# Designing a nanobody against holo-[acyl-carrier-protein] synthase

The target was holo-[acyl-carrier-protein] synthase from Sulfoacidibacillus.

Target sequence: MVQGVDIVEIARIARLAQRSRFLKRIYTVQELALIEGVNAARRAEILAGRFAAKEAVMKAFGSLLLNFPSNAKRQLAAVDHKARSMGVSFHEIETLSHLSGAPLLRLHGEAEQIARHYKLSRFSVSLSHTREVAIAFVILS

Starting nanobody, numbered sequentially along the chain: QVQLQESGGGLVQAGGSLRLSCAASGSISSISAMGWYRQAPGKQREFVAISAGSAIIYAGSVKGRFTISRDNAKNTVYLQMNSLEPEDTAVYYCNVRNFAGEYWGQGTQVTVSA

Structure prediction before any mutation:
């Protein structure tokens, strides 16, 4: 079992999300479908929560790689840097909505392969926010 | 169930410093978001600072003057408050969030005299 947590400023994501290039670079088509028809405040919350979830997974992977020291003597990078250096992108970490409304975390591509390598097959996410910050907690088990 | 014990509040002159502490106990996961909020008389409670993993976010009004830090071995979050101003006078509340829920402390009074 490995866990990750991240926080992100909602106002920062709202500002970046005014640019379509940012949205296309960070979010999947299915994630962007979640903001269709949603007011600006809720749109910012949804996008910030999913951004925090992507970062939380990246941090969980980096923590896992640091604790698996097959080449630890050469590994000097921060947790987040290690996951990105293995080719994991933000599109590979996707948070949708279950029919019940609960968030549904999915991993694709290199993120999925890292999870398989470490025998992680269950992906759970908890999203919350205040007026100012979005918070994501992930459990990979 | 998480229980929070705050300390370090008090009376200080403008320009002074205080350090708040919040010790968390009970069923705490190794991964949590810990932070501080404050409420001045007659005002809504407002965000001050939050720490989760390596990430830290401050409210604009305290950035550069306040520093949040954590001692994960003690499950304790700190708020170092420097260059205090009378406008910082408030009850300061500790907040912890984890996968299971959200928890609040009882608050500690900070009073900054001119």
């Amino acid at each position: 079992m490995v866990q990750g947590v991240d926080i992100v400023e909602i106002a920062r994501i709202a500002r970046l999300a005014q640019r379509s290039r940012f949205l296309k670079r960070i979010y999947t088509v299915q994630e962007l479908a979640l903001i269709e028809g949603v007011n600006a405040a809720r749109r910012a919350e949804i996008l910030a929560g999913r951004f925090a979830a992507k970062e939380a997974v990246m941090k969980a992977f980096g923590s896992l790689l640091l604790n698996f020291p097959s080449n630890a003597k050469r590994q000097l990078a921060a947790v987040d840097h290690k996951a990105r250096s293995m080719g994991v992108s933000f599109h590979e970490i996707e948070t949708l909505s279950h029919l019940s409304g609960a968030p549904l975390l999915r991993l694709h591509g290199e993120a999925e392969q890292i999870a398989r390598h470490y025998k992680l097959s269950r992906f759970s996410v908890s999203l919350s926010h205040t007026r100012e910050v979005a918070i994501a907690f992930v459990i990979l088990s | 169930q998480v229980q929070l014990q705050e300390s370090g509040g008090g009376l200080v002159q403008a320009g002074g410093s205080l350090r708040l502490s919040c010790a968390a106990s009970g069923s705490i996961s190794s991964i949590s978001a810990m932070g501080w909020y404050r409420q001045a008389p007659g005002k809504q409670r407002e965000f001050v600072a939050i720490s989760a993993g390596s990430a830290i976010i401050y409210a604009g009004s305290v950035k550069g003057r306040f520093t949040i830090s954590r001692d994960n071995a003690k499950n304790t979050v700190y708020l170092q408050m420097n260059s205090l101003e009378p406008e910082d006078t408030a009850v300061y509340y500790c907040n912890v969030r984890n996968f299971a829920g959200e928890y609040w402390g009882q608050g500690t009074q900070v009073t900054v005299s001119a």

All structures and outcomes here were predicted by computer, and none was tested in the lab.

## CDR3 and CDR2 on the target's strands

The first mutant was Phe99Tyr, in the binder's CDR3 loop, where the phenylalanine lay against target Ser124, Val125, Ser126, Phe137 and Ile139. The predicted outcome for binding was a steep decline. No reliable bound arrangement emerged, perhaps because tyrosine's extra hydroxyl was costly to bury there.

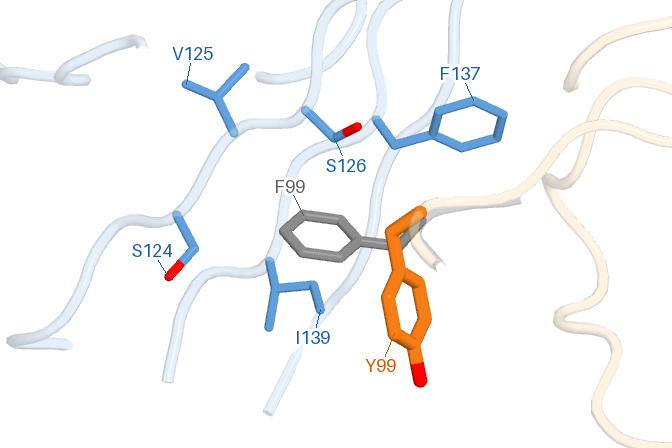
Phe99Tyr overlaid on the incumbent's pose, with the old side chain gray, the new one orange and target Ser124, Val125, Ser126, Phe137 and Ile139 blue. These views use one predicted model apiece and draw its polar contacts as dashes; the discussion ignores those that don't recur across predictions.

Ala55Ile enlarged a CDR2 residue that rested on target Ile7. Honestly, it looked like a big step backward in the prediction. The binder could not be placed with confidence, and a branched, greasy side chain may have suited the nearby target Asp6 and Lys59 poorly.

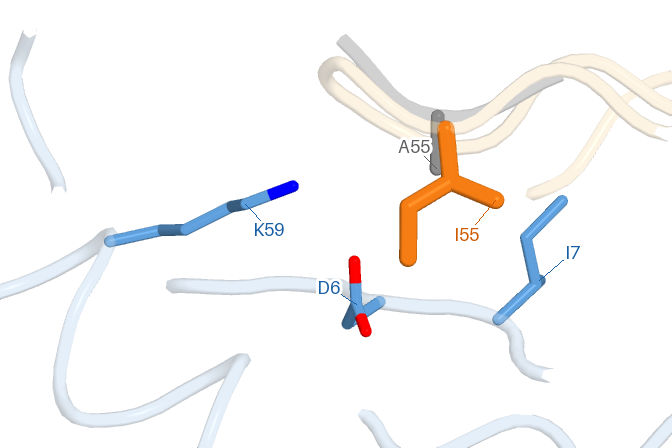
Ala55Ile overlaid on the incumbent's pose, near target Asp6, Ile7 and Lys59.

Arg97Lys replaced a CDR3 arginine that hydrogen-bonded to target Ser128 and leaned on Ile135 and Phe137. Modelled engagement remained about steady, so the starting design stayed the incumbent. Lysine kept the packing without the hydrogen bond, suggesting that the bond was dispensable. Elsewhere, binder Tyr37 reached target Thr130, and binder Phe47 reached target Val133.

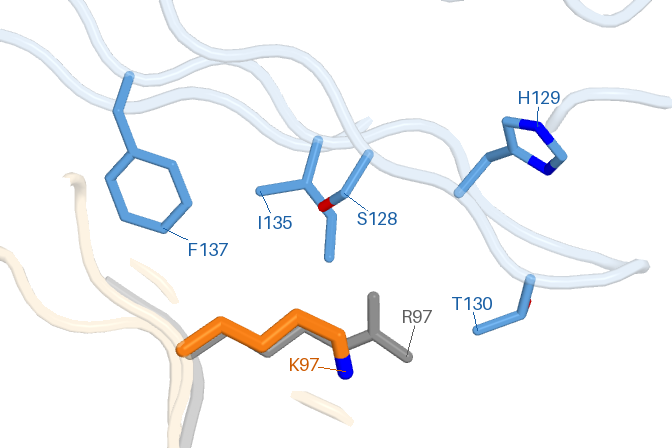
Arg97Lys beside target Ser128, Ile135 and Phe137.

Ile50Val shortened a CDR2 side chain touching target Ile7 and Val133, while Phe99Met removed the ring beside target Phe137 and Ile139. In this double mutant, the binder's predicted hold was far weaker. It had no dependable pose, and either mutation could have cost hydrophobic contact.

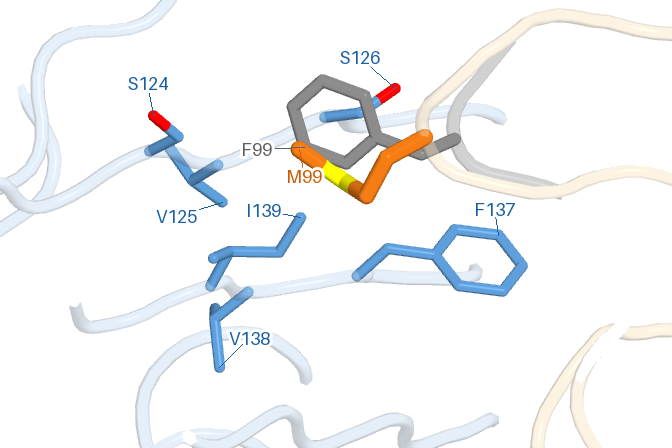
Phe99Met with target Ser124 to Ser126 and Phe137 to Ile139.

Ile56Leu, at a residue grazing target Ile7, came with Arg97Tyr, at the contact with target Ser128, Ile135 and Phe137. The result was a large drop in computed binding. The complex was uncertain. A rigid ring might fit worse at 97 than a flexible chain, though the pair left the cause open.

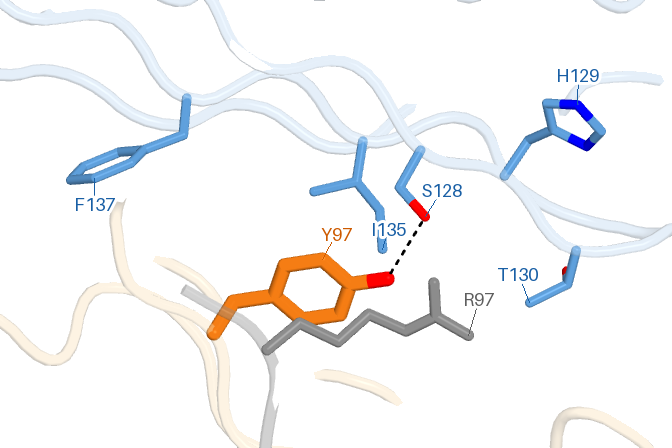
Arg97Tyr near target Ser128, Ile135 and Phe137.

## CDR2 around target Ile7 and Lys59

Ser54Arg replaced a binder serine that only brushed Lys59, on a target helix. The prediction made this look like a major setback. No convincing pose appeared, possibly because arginine brought bulk and positive charge close to the lysine.

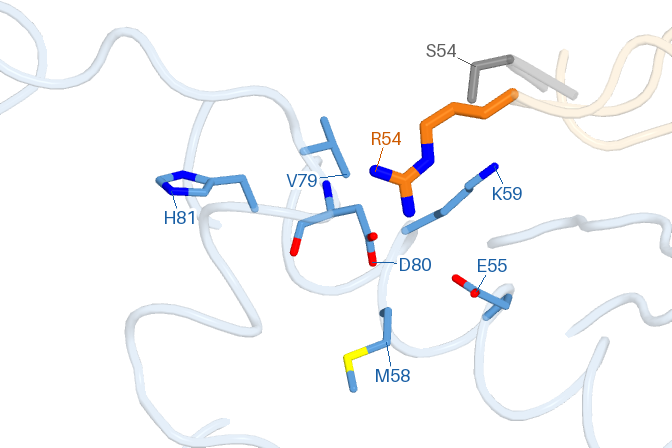
Ser54Arg overlaid on the incumbent's pose, near target Glu55, Met58, Lys59 and Asp80.

Ser51Tyr was combined with Ala55Ile, changing one residue that skimmed target Ile7 and another that sat against it. Expected engagement faded sharply, and the binder's placement was unclear. Ala55Ile had done similar damage alone, so this said little about the tyrosine.

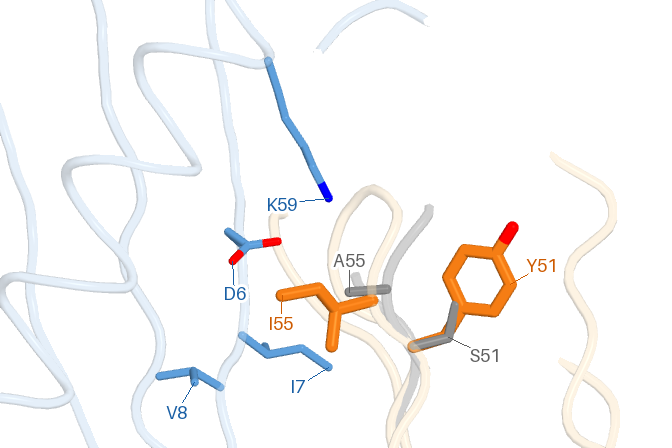
Ser51Tyr and Ala55Ile overlaid on the incumbent's pose, with target Asp6, Ile7, Val8 and Lys59.

Ile50Phe and Ile57Tyr put rings in place of two isoleucines. Both had touched target Ile7 and Val133, and Ile57 had also met Val8 and Glu9. The modelled hold was much weaker. Crowding was a plausible cause, but there was no trustworthy structure, and the two effects could not be separated.

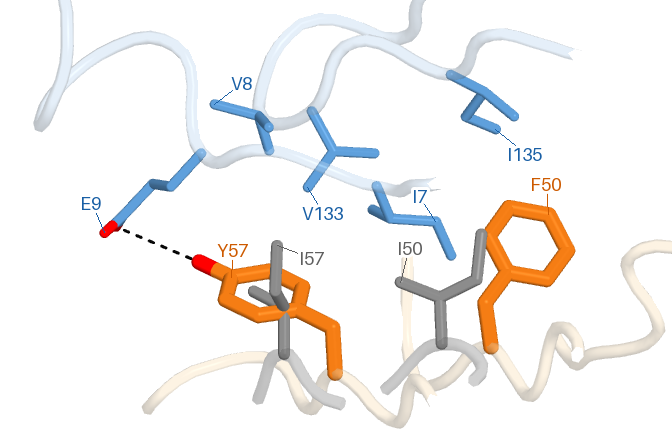
Ile50Phe and Ile57Tyr with target Ile7, Val8, Glu9, Val133 and Ile135.

## The rim near target Gln3, Val5 and Phe137

Ser29Tyr changed a CDR1 serine in glancing contact with target Gln3. Predicted binding fell steeply, leaving no well-defined complex. So faint an original contact did not explain the loss.

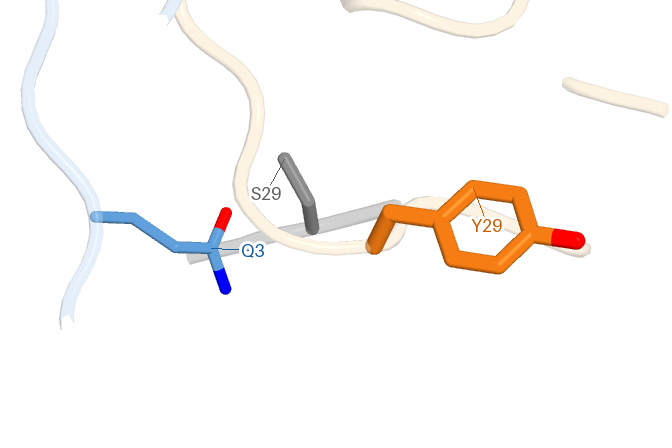
Ser29Tyr overlaid on the incumbent's pose, beside target Gln3.

Ser30Arg and Asn98Tyr enlarged residues that just reached target Gln3 and Phe137, respectively. Frankly, the computed result looked like a long step backward. The pose was unresolved, and either larger side chain might have disturbed its loop.

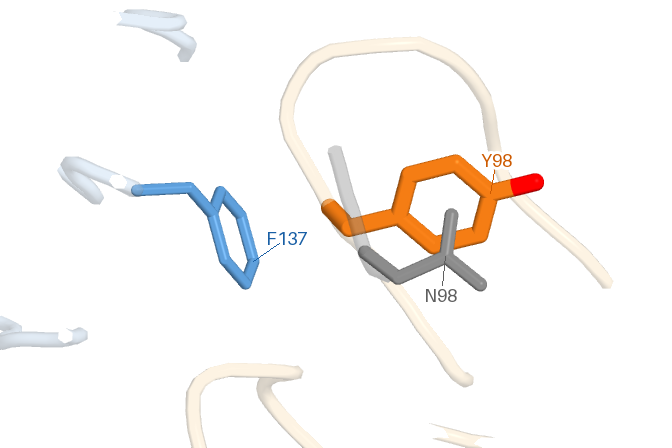
Asn98Tyr overlaid on the incumbent's pose, beside target Phe137.

Asn98Tyr appeared again with Gly53Ala, at a CDR2 glycine that grazed target Val5. Engagement was predicted to fade badly, with no settled placement. The shared tyrosine was a suspect in both pairs, but it was never tested alone.

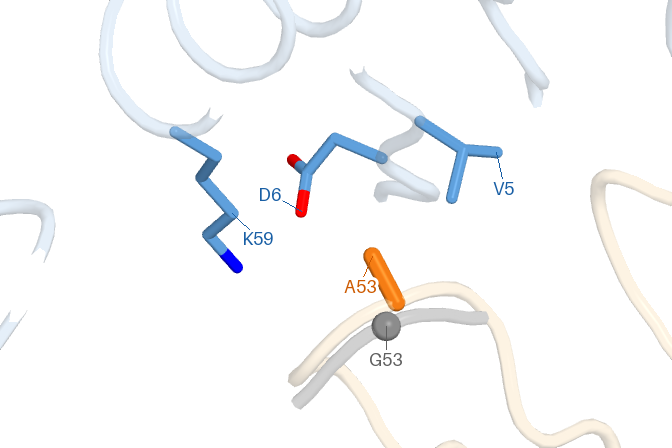
Gly53Ala overlaid on the incumbent's pose, near target Val5, Asp6 and Lys59.

Ile31Met altered the CDR1 residue resting on target Gln3 and Val5. The binder's expected hold was far weaker. No reliable contacts were available to say why, although methionine's flexibility may have been a liability.

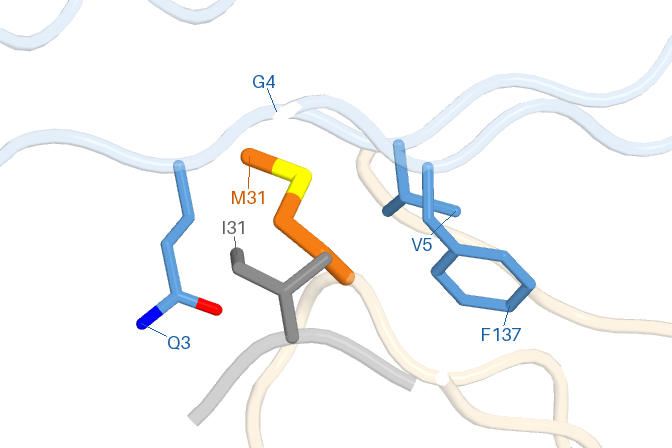
Ile31Met overlaid on the incumbent's pose, with target Gln3, Gly4, Val5 and Phe137.

## The patch around target Val133

Ile50Val was then tried alone, trimming the side chain against target Ile7 and Val133. The outcome was a severe decline in predicted binding, without a credible pose. Losing a single carbon was enough, which suggested a snug fit. It also meant that the earlier pairing with Phe99Met was no verdict on methionine at 99.

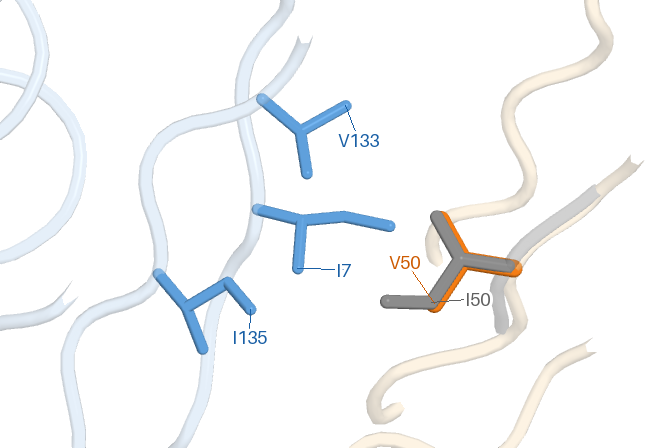
Ile50Val overlaid on the incumbent's pose, with target Ile7, Val133 and Ile135.

Ile57Lys added a charge over target Ile7, Val8, Glu9 and Val133, while Arg97Met removed one beside target Ser128, Ile135 and Phe137. In the prediction this looked like a wash, and neither mutation was kept. Lys57 retained its neighbors except Val8, and Met97 kept the packing but lost the hydrogen bond. The extra contacts from binder Tyr37 and Phe47 reappeared. Long, flexible chains seemed able to supply the packing at both sites, charged or not.

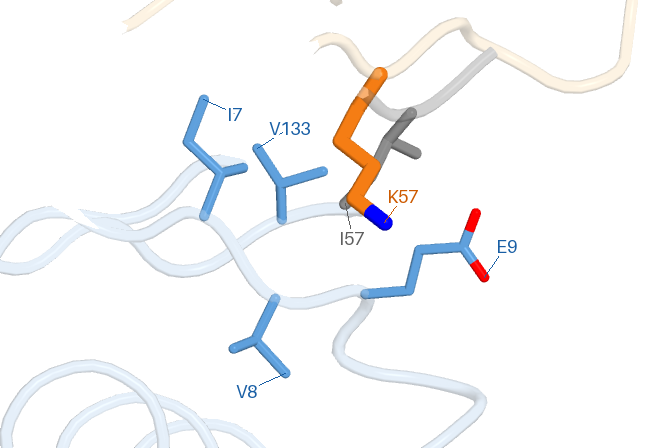
Ile57Lys with target Ile7, Val8, Glu9 and Val133.

## CDR2 and CDR1 along the target's N-terminal strand

Gly53Gln gave a side chain to the glycine that had only skimmed target Val5. Modelled engagement intensified, and this mutant became the incumbent. Gln53 lay against Val5 and hydrogen-bonded to its backbone, as an amide can where a strand leaves backbone groups exposed. Binder Tyr37 and Phe47 again reached target Thr130 and Val133. Since those contacts had also appeared in neutral mutants, the glutamine's own interactions were the likelier source of the gain.

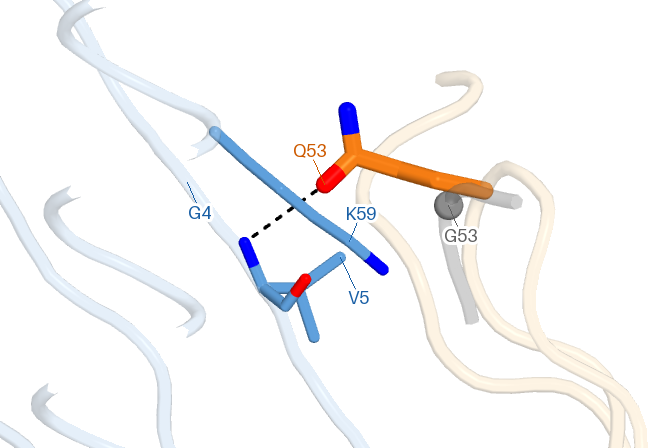
Gly53Gln with target Gly4, Val5 and Lys59.

On that background came Ala55Asn, at the contact with target Ile7, and Tyr58His, at a residue with no consistent target contact. The predicted hold was stronger, and both were carried forward. Asn55 stayed against Ile7 and hydrogen-bonded to target Asp6 and Lys59. His58 brushed target Glu9, and binder Ile50 gained contact with target Ile135. Asparagine plausibly satisfied polar neighbors that isoleucine could not, but neither mutation was tested alone.

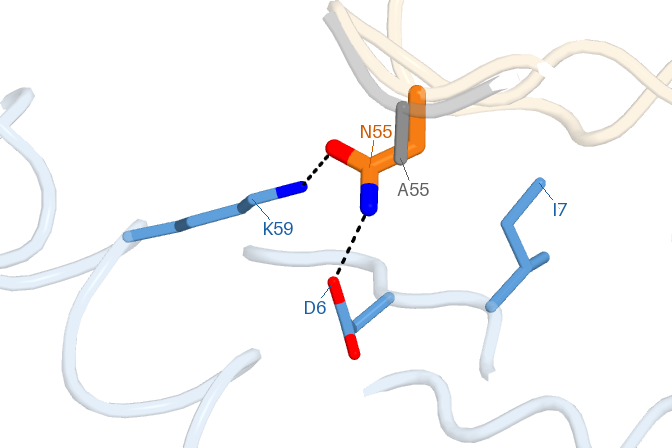
Ala55Asn with target Asp6, Ile7 and Lys59.

Ile31Tyr was added to this incumbent, replacing the isoleucine against target Gln3 and Val5. The computed outcome for binding was an improvement, and the mutation was kept. Tyr31 packed against Gln3 but no longer Val5. Binder Ala33 gained contact with target Phe137, while binder Asn55 lost its hydrogen bond to target Asp6. A rigid ring may have seated the loop in a way methionine did not, but the two were tried on different backgrounds, and the contacts gave no clear explanation.

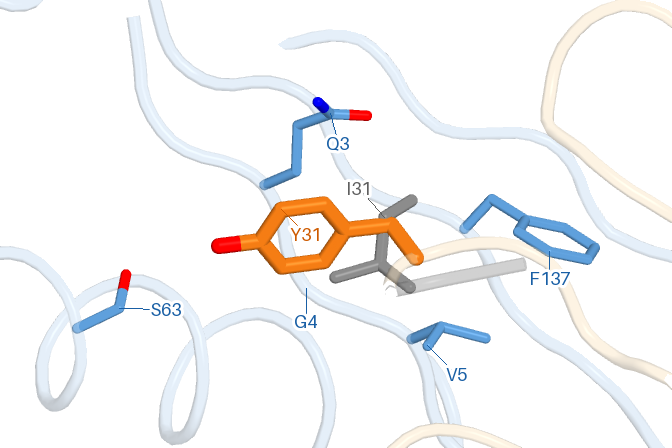
Ile31Tyr with target Gln3, Val5, Ser63 and Phe137.

## The whole interface

The best design carried Ile31Tyr, Gly53Gln, Ala55Asn and Tyr58His. It had a confidently modelled interface and was predicted to bind far better than the start.

Final sequence: QVQLQESGGGLVQAGGSLRLSCAASGSISSYSAMGWYRQAPGKQREFVAISAQSNIIHAGSVKGRFTISRDNAKNTVYLQMNSLEPEDTAVYYCNVRNFAGEYWGQGTQVTVSA

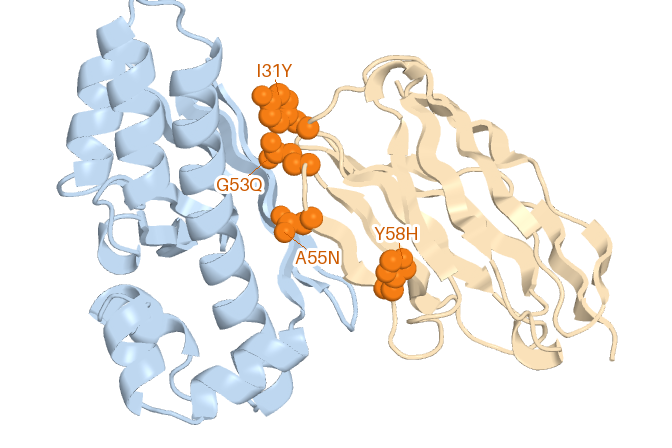
The final complex, with the target pale blue, the binder pale orange and the mutated side chains as orange spheres.

The predictions favored a closely fitted hydrophobic core on the target's strands: binder Ile50 against target Ile7, Val133 and Ile135, and binder Phe99 against the target's Ser124 to Ser126, Phe137 and Ile139. Binder positions 57 and 97 added packing with more latitude, accepting isoleucine or lysine at 57 and arginine, lysine or methionine at 97. Binder Ala33, Tyr37, Phe47 and Ala52 filled out the surface.

Around that core, they favored polar side chains with partners in reach: glutamine at 53 for the backbone of target Val5, asparagine at 55 (tested with histidine at 58) for target Lys59, and tyrosine at 31 against target Gln3.

They disfavored shortening Ile50, adding a hydroxyl to Phe99, and placing tyrosine at 29, methionine at 31, arginine at 54 or isoleucine at 55. New aromatic rings at 50, 51, 57, 97 and 98 also fared poorly, though only in double mutants, so the case against each remained uncertain.